Biochemist: Our target is a DUF4345 domain-containing protein from Actinomycetota, and the starting binder is a 92-residue minibinder. Here are both chains.
Target sequence: MNLRLERRRRRLRGALYLGGAVATSAGLHTMLGGGRSFPPWRRSSPMVESELRFYSAFYVAYGLTLLRTAGRAERDPATVRALAGALFLAGAGRASAWVTVGRPHPLQQALLAIELAAPAFLVAEQAGIDPLSWTRSD
Starting binder sequence: FGFDDLAAIPPSPSSAGKRRELRALLANTPSLVVMAAFLNYLADRIEDDNDDDDEIDVALAKSNKKLSKAFLKHAKKLVKEIHKELEELDKQ

Folding the sequences together gives this model.
Amino acid sequence: MNLRLERRRRRLRGALYLGGAVATSAGLHTMLGGGRSFPPWRRSSPMVESELRFYSAFYVAYGLTLLRTAGRAERDPATVRALAGALFLAGAGRASAWVTVGRPHPLQQALLAIELAAPAFLVAEQAGIDPLSWTRSD
Amino acid sequence: FGFDDLAAIPPSPSSAGKRRELRALLANTPSLVVMAAFLNYLADRIEDDNDDDDEIDVALAKSNKKLSKAFLKHAKKLVKEIHKELEELDKQ
């Protein structure tokens, strides 16, 4: 295995581990705080608070799946792409809100940058690991 | 659709504010169904790639399946509850 492929594997795994840890931590934080975890830092109505906890549970499950997928990323490109796609759609939603509603809190700006850049990085690194599979399938 | 949309819903004691809240919750119901489908897909991927019957993979797949079912059940209940609340407001 050449050094370029090995470097891409390490970066892909590192990104998946980091993303998984961040998503799991954010999900747990939001699960405990609910509406107070987001600007404008106010508790929401009981029905909305319940919904936020369902979404928090999703983020925890997503993060745990990222952590699991990091160990087998090169042999499971479909899962890596699905996880990256979900993250990119979240970023697209934030970008749309920024354009239509206005500049968000700096925390949400950082999340937007991660949500758009990380999927591109994951897909690019995955594609770099997989060029030999294209030539075999020919 | 997501955390930001739900967290942005203003708390309101008025009938008009209650209607806005209920409509926002209803508009986010398809997201629950999409999340359920995604969780089920992730669980299937974990099960398909679990040649060694790893206990952690079994637990994670089972957890994602349970959560997927919880999301679908919740979405059905939520739609019914929202429509009932809106009908009651329309009677006022």
How does the binder sit?

Structural biologist: One caution first: the structures and every binding outcome we discuss are computed predictions, and nothing here has been measured. In the model, three binder helices lie against a helical target surface. Helix 1 sits near target F38, Y55 and R94. Helix 2 runs from target M47, past F58, to a charged patch of R68, R72 and D76. Helix 3 follows target E51, F54, A57 and L64. Substitutions are always in the binder.

Biochemist: The first trial combines R45W, D49E and H74L. What do the old residues do?

Structural biologist: R45 forms a salt bridge with target D76 and hydrogen-bonds to T79. D49 bridges target R68 and R72, though it also lies near D76, a like charge. H74 hydrogen-bonds to target E51 and packs against F54. The variant comes out far behind in the prediction, so the starting design stays the best. The model gives no reliable placement, so no new contacts can be read. Losing arginine's positive charge beside D76 may contribute, but the substitutions aren't separated.

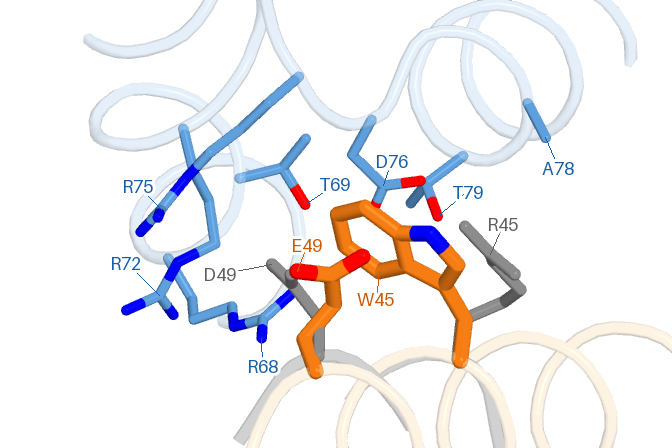
Close-up of R45W and D49E, with the variant laid onto the earlier design's pose; the old side chains are gray, the new ones orange, and target residues, including R68, R72, D76 and T79, blue. Dashes in these pictures mark polar contacts in a single prediction; the text goes by what most predictions agree on, which may be fewer bonds.

Biochemist: Next, F3T, L39I, L42R and N64P go in together.

Structural biologist: F3 nestles among target F38, Y55 and Y59. L39 leans on target F58, L42 on T65 and L83, and N64 hydrogen-bonds to T65. In the prediction this set falls far behind, and the best design so far is unchanged. Again there is no trustworthy pose to interpret. One plausible culprit is N64P, since proline tends to disrupt a helix.

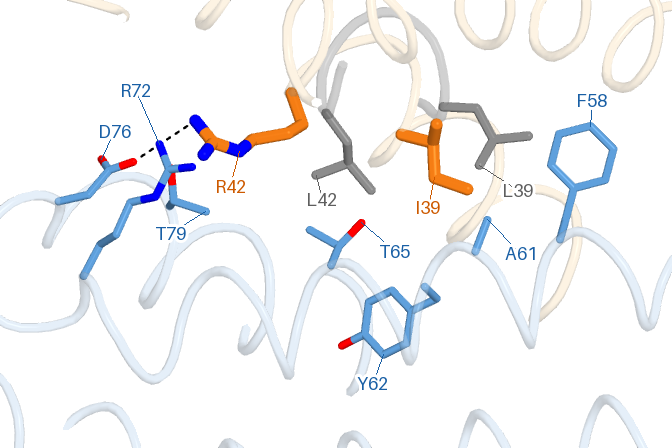
Close-up of L39I and L42R, with target F58, T65 and D76 among the residues drawn.

Biochemist: Then a trial of D4F, H74Q and L78Q. That swaps an acid for an aromatic ring.

Structural biologist: D4 has a salt bridge with target R94 and a hydrogen bond to Q108. H74 works at target E51 and F54, while L78 packs on M47 and E51. The prediction puts the trio far behind, so it is dropped. F4 now packs on target F38, L52 and Y59; Q74 keeps its hydrogen bond to E51; Q78 loses M47. Binder L6 also gives up its packing on target E51, L52 and Y55. The lost charge pairing with R94 may matter, but nothing isolates it.

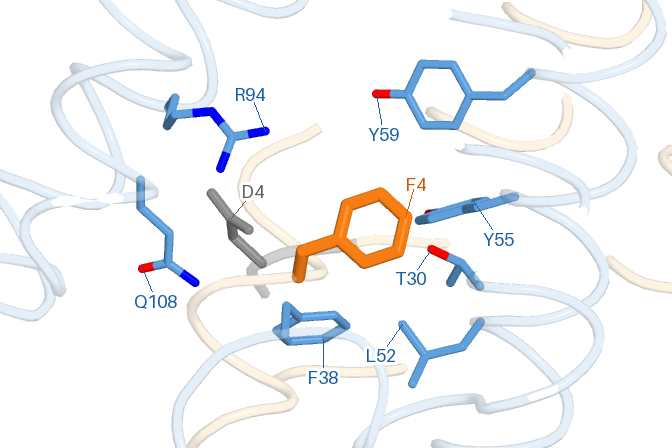
Close-up of D4F, with target F38, L52, Y59, R94 and Q108 among the residues drawn.

Biochemist: D4 changes again in D4G, N28S and D49A, which also removes the acid at 49.

Structural biologist: D4 and D49 hold the same salt bridges as before, and N28 makes only marginal contact with target Y55. This one comes out level in the prediction, and the best design so far is kept. G4 makes almost no contact, S28 gains a backbone hydrogen bond to Y55, and A49 rests against D76. R45 loses D76 and T79, but binder D52 and D54 now bridge target R75 and R72. Those nearby acids may compensate for the lost charges.

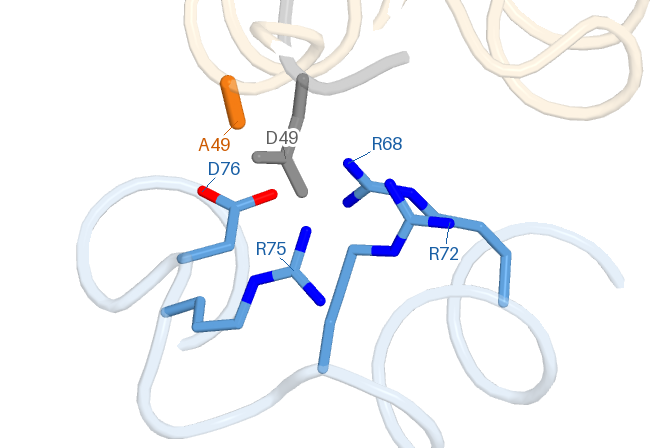
Close-up of D49A, with target R68, R72, R75 and D76.

Biochemist: Now L6I, V34S and K65R. Do all of them face the target?

Structural biologist: Only L6 does, packing on target E51, L52 and Y55; V34 and K65 have no steady contact. The combination comes out ahead in the prediction and becomes the best design so far. I6 keeps E51 and L52 but loses Y55. Elsewhere, N28 hydrogen-bonds to Y55, and the backbones of I46 and D49 hydrogen-bond to target R68. The contacts don't show which substitution deserves the credit.

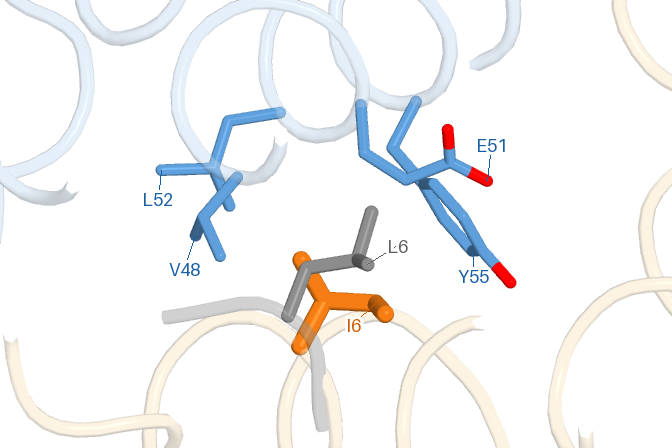
Close-up of L6I, with target V48, E51, L52 and Y55.

Biochemist: From that design, L67V and L78A both trim leucines on helix 3.

Structural biologist: L67 packs on target A57, and L78 on E51. The prediction places the pair behind, so neither is carried forward. V67 still reaches A57, whereas A78 hardly meets E51, and D49 loses its backbone hydrogen bond to R68. Alanine's small side chain probably leaves position 78 underfilled.

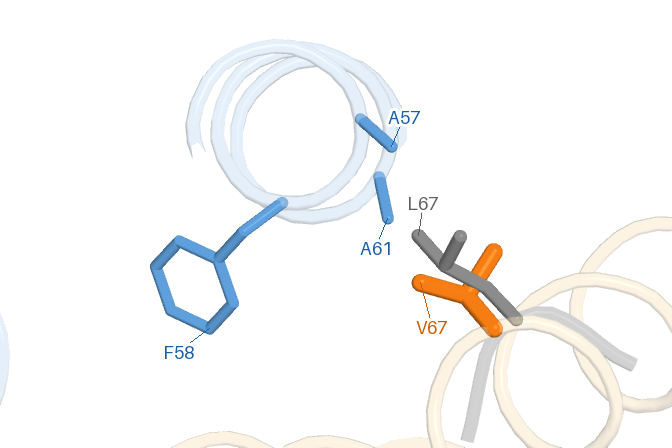
Close-up of L67V, with target A57, F58 and A61.

Biochemist: The next trial has N28Q, S31F, M35Q and A75N.

Structural biologist: N28 hydrogen-bonds to target Y55, S31 only grazes Y55, M35 packs on Y55 and F58, and A75 has no steady contact. Together they come out ahead in the prediction and replace the best design so far. Q28's side chain hydrogen-bonds to the backbone of G93. F31 packs on target L89, A92, G93 and S96. Q35 packs on F58, A86 and L89 and hydrogen-bonds to the backbone of A86. A broad aromatic ring probably covers this patch of mostly small residues better than serine, though the gain belongs to the set.

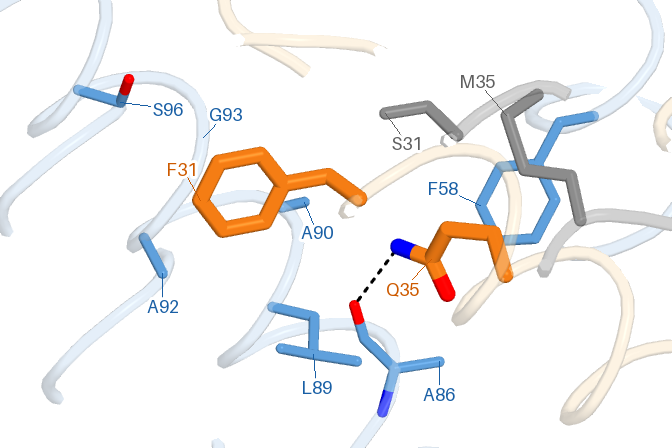
Close-up of S31F and M35Q, with target F58, A86, L89, A92 and G93 among the residues drawn.

Biochemist: What if two of those positions change again, with Q28H and F31L?

Structural biologist: That puts at stake Q28's hydrogen bond to G93 and F31's packing on L89, A92, G93 and S96. The variant lands behind in the prediction, and the best design so far stands. Neither H28 nor L31 keeps a steady contact, and binder D5 loses its salt bridge with target R94. Leucine is probably too small to replace the flat ring here.

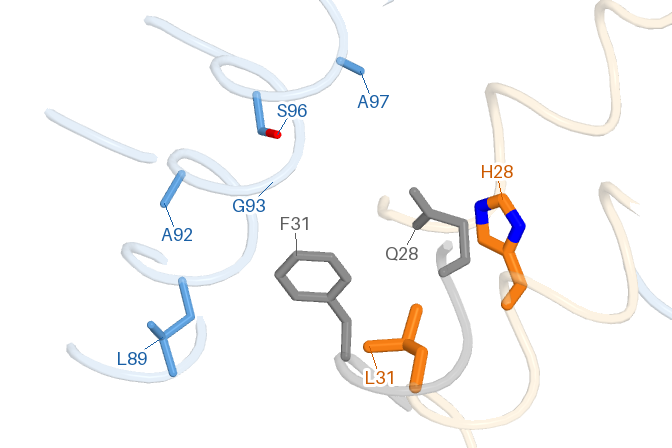
Close-up of Q28H and F31L, with target L89, A92, G93, S96 and A97.

Biochemist: F1G and S63F take an aromatic off one end and add one on helix 3.

Structural biologist: F1 packs on target Y55 and F58, and its backbone hydrogen-bonds to Y59 and A90. S63 touches nothing steadily. This pair comes out ahead in the prediction, so both are carried forward. G1 gives up the packing but keeps the backbone bond to Y59, while F63 packs on target V60 and A61. The new hydrophobic contact at 63 may outweigh what F1 loses, but the two aren't tested apart.

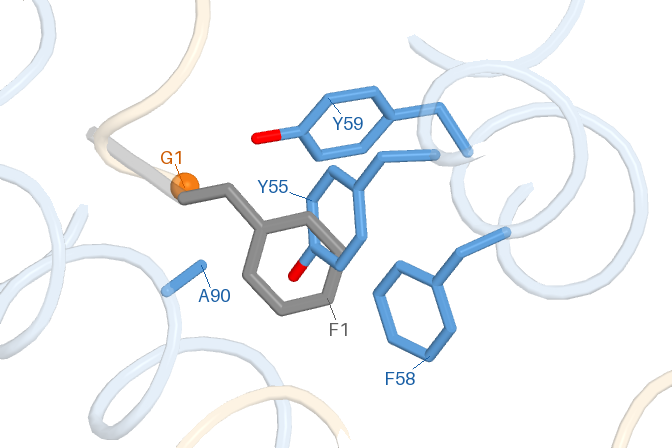
Close-up of F1G, with target Y55, F58, Y59 and A90.

Biochemist: Both starting glycines then change: G1N and G2Q.

Structural biologist: G1 offers its backbone bond to target Y59, and G2 skims G93, R94 and A97. In the prediction the variant is behind, and the best design so far remains. Yet N1 hydrogen-bonds to S56 and the backbone of L52, and Q2 hydrogen-bonds to Y59. Meanwhile D5 loses packing on R94, and I6 loses V101. The contacts alone don't explain the result.

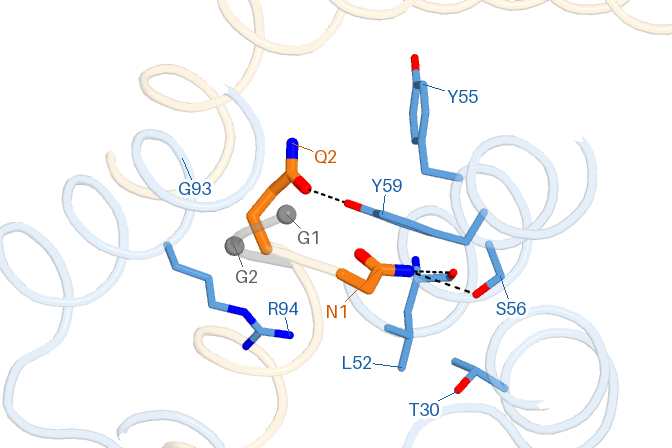
Close-up of G1N and G2Q, with target L52, S56, Y59 and G93 among the residues drawn.

Biochemist: Next come D4G, I6L and Q35M, the last two restoring starting residues.

Structural biologist: D4 packs on target F38 and bridges R94; I6 packs on V48 and V101. Q35 packs on Y55, F58 and A86, with hydrogen bonds to Y55 and the backbone of A86. The trio comes out behind in the prediction and is set aside. G4 has little contact, L6 shifts to E51 and Y55, and M35 keeps only Y55 and F58. Methionine's nonpolar side chain can't replace glutamine's hydrogen bonds, a likely part of the loss.

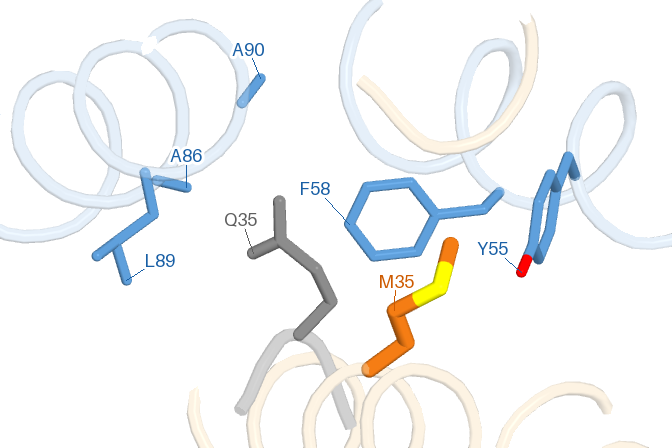
Close-up of Q35M, with target Y55, F58, A86, L89 and A90.

Biochemist: A7D, P10S, S34F and F63L are tried as a group.

Structural biologist: A7 packs on target F38, P10 on R42, and F63 on V60 and A61; S34 just brushes L89. The prediction has this group far behind, leaving the best design so far in place. D7 and S10 lose steady contact, F34 packs on L89, and L63 barely meets L64. Placing a charged aspartate near the greasy ring of target F38 is a plausible problem.

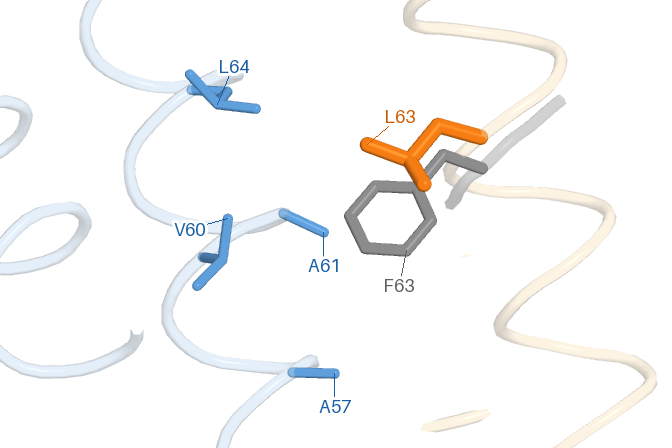
Close-up of F63L, with target A57, V60, A61 and L64.

Biochemist: I6L and Q35M return, this time with D4 intact.

Structural biologist: The old contacts are the same: I6 on V48 and V101, Q35 on Y55, F58 and A86. The pair comes out far behind in the prediction, so I6 and Q35 stay. L6 packs on V48, E51, L52 and Y55, but M35 again loses the hydrogen bonds and A86. That fits a need for polarity at 35. Keeping D4 doesn't rescue the pair, so D4G can't be blamed for the earlier deficit.

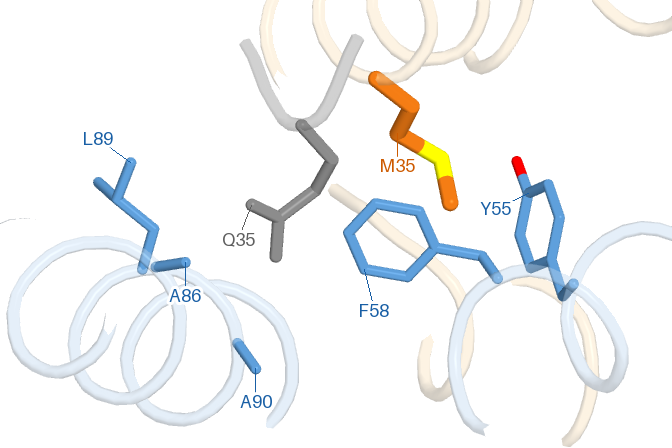
Close-up of Q35M without D4G, with target Y55, F58, A86, L89 and A90.

Biochemist: How about G2Y and D5E, which add a ring and lengthen an acid?

Structural biologist: G2 has only slight contacts, while D5 bridges target R94 and packs on A97, P104 and Q108. The variant trails in the prediction, and the best design so far holds. Y2 packs on A90, and E5 preserves all of D5's contacts. However, I6 loses V101, A7 loses target F38, and F63 loses V60. Tyrosine's bulk may disturb the fit of its neighbors.

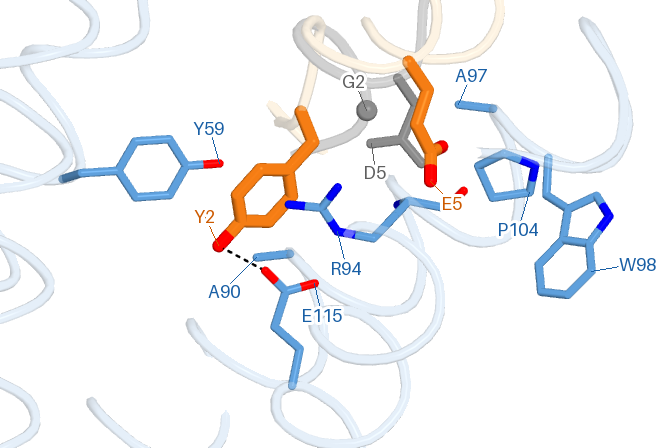
Close-up of G2Y and D5E, with target Y59, A90, R94, A97 and P104 among the residues drawn.

Biochemist: G2F, F31Q and Q35A bring a different ring to position 2.

Structural biologist: G2 still contributes little, F31 covers L89, A92, G93 and S96, and Q35 holds Y55, F58 and A86. The set comes out behind in the prediction and isn't adopted. F2 packs on F58 and A90, Q31 finds no steady contact, and A35 retains only F58. Losing the aromatic surface at 31 probably hurts, as it may have with leucine.

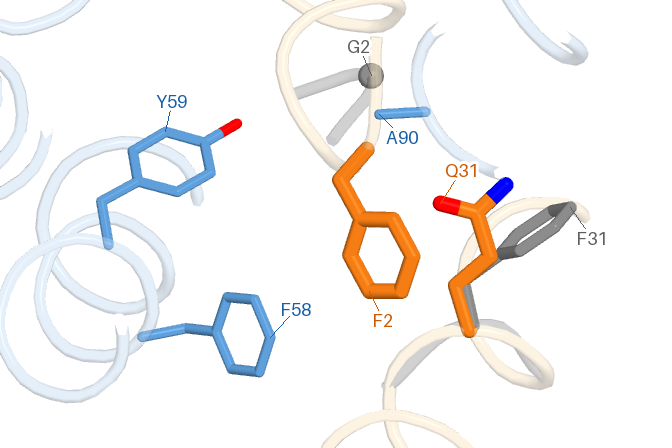
Close-up of G2F and F31Q, with the old binder laid onto the new pose and target F58, Y59 and A90 drawn.

Biochemist: E21R reverses a charge, and D49E comes along with it.

Structural biologist: E21 hydrogen-bonds to target S45 and packs on V48. D49 bridges R68 and R72 despite nearby D76. Together these changes come out far behind in the prediction, so both acids remain as they were. R21 hydrogen-bonds to S44 instead. E49 loses its arginine partners but stays near D76, so unrelieved like-charge repulsion is a reasonable suspect.

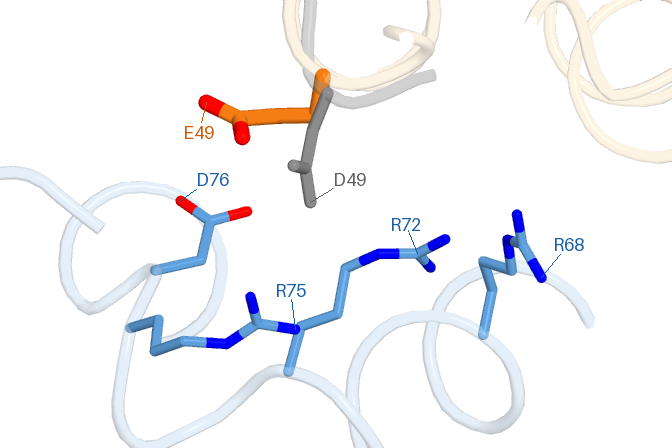
Close-up of D49E, with target R68, R72, R75 and D76.

Biochemist: E21M, A70L and H74W make the interface more hydrophobic.

Structural biologist: E21 has its contacts at S45 and V48, A70 barely meets F54, and H74 hydrogen-bonds to E51 and packs on F54. The prediction again shows a large deficit: this trio is far behind and isn't kept. M21 loses steady contact, L70 gains F54, and W74 packs on E51 and F54 without the hydrogen bond. Nonpolar methionine can't supply glutamate's hydrogen bond to S45, which may be part of it.

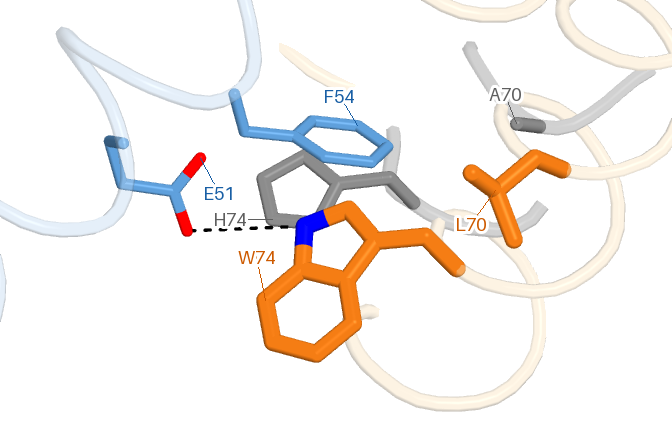
Close-up of A70L and H74W, with target E51 and F54.

Biochemist: And A7D, N64L and H74Q?

Structural biologist: A7 packs on target F38, N64 hydrogen-bonds to T65, and H74 engages E51 and F54. This variant, too, comes out far behind in the prediction, and the best design so far is retained. D7 loses target F38, L64 packs on A61 instead of bonding to T65, and Q74 keeps its E51 bond and F54 packing. The charge at position 7 is a suspect here as well, though not an isolated one.

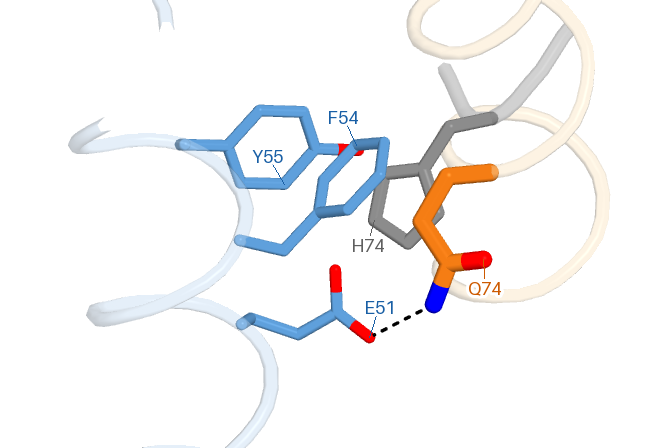
Close-up of H74Q, with target E51, F54 and Y55.

Biochemist: So which design finishes on top?

Structural biologist: The one carrying F1G and S63F on top of the two earlier advances. Relative to the start it has F1G, L6I, N28Q, S31F, V34S, M35Q, S63F, K65R and A75N, and it comes out far ahead in the prediction.
Final binder sequence: GGFDDIAAIPPSPSSAGKRRELRALLAQTPFLVSQAAFLNYLADRIEDDNDDDDEIDVALAKFNRKLSKAFLKHNKKLVKEIHKELEELDKQ

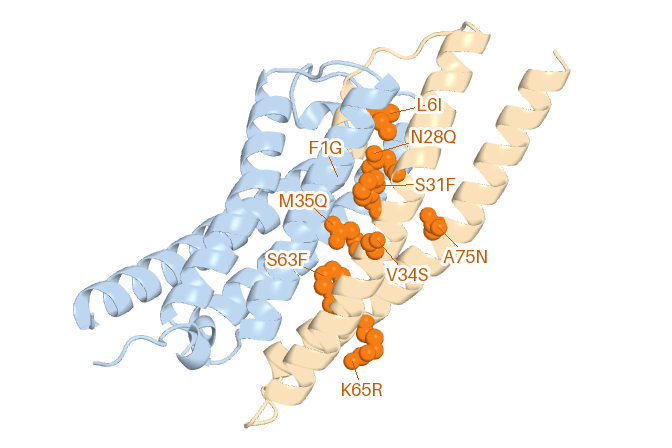
The whole final complex, with the target pale blue, the binder pale orange, and the side chains that differ from the start shown as orange spheres.

Biochemist: What does this target want from a binder?

Structural biologist: Every trial combined substitutions, so these are leanings. The predictions favor a broad aromatic at 31 over target L89, A92, G93 and S96, and a glutamine at 35 that both packs and hydrogen-bonds near Y55 and A86. Phenylalanine at 63 suits V60 and A61, and isoleucine at 6 looks preferable to leucine. At the ends of helix 2, they favor keeping E21 by S45 and R45 by D76. D49 faces R68 and R72; glutamate there appears only in sets that fall far behind, yet alanine appears in one that comes out level.

On helix 3, H74 is best left near E51 and F54, and L78 should stay a sizeable hydrophobic. Avoid a charge at position 7 beside target F38, and be wary of side chains on G1 and G2: new contacts there never bring a predicted gain. A contact added in one place can cost the fit elsewhere.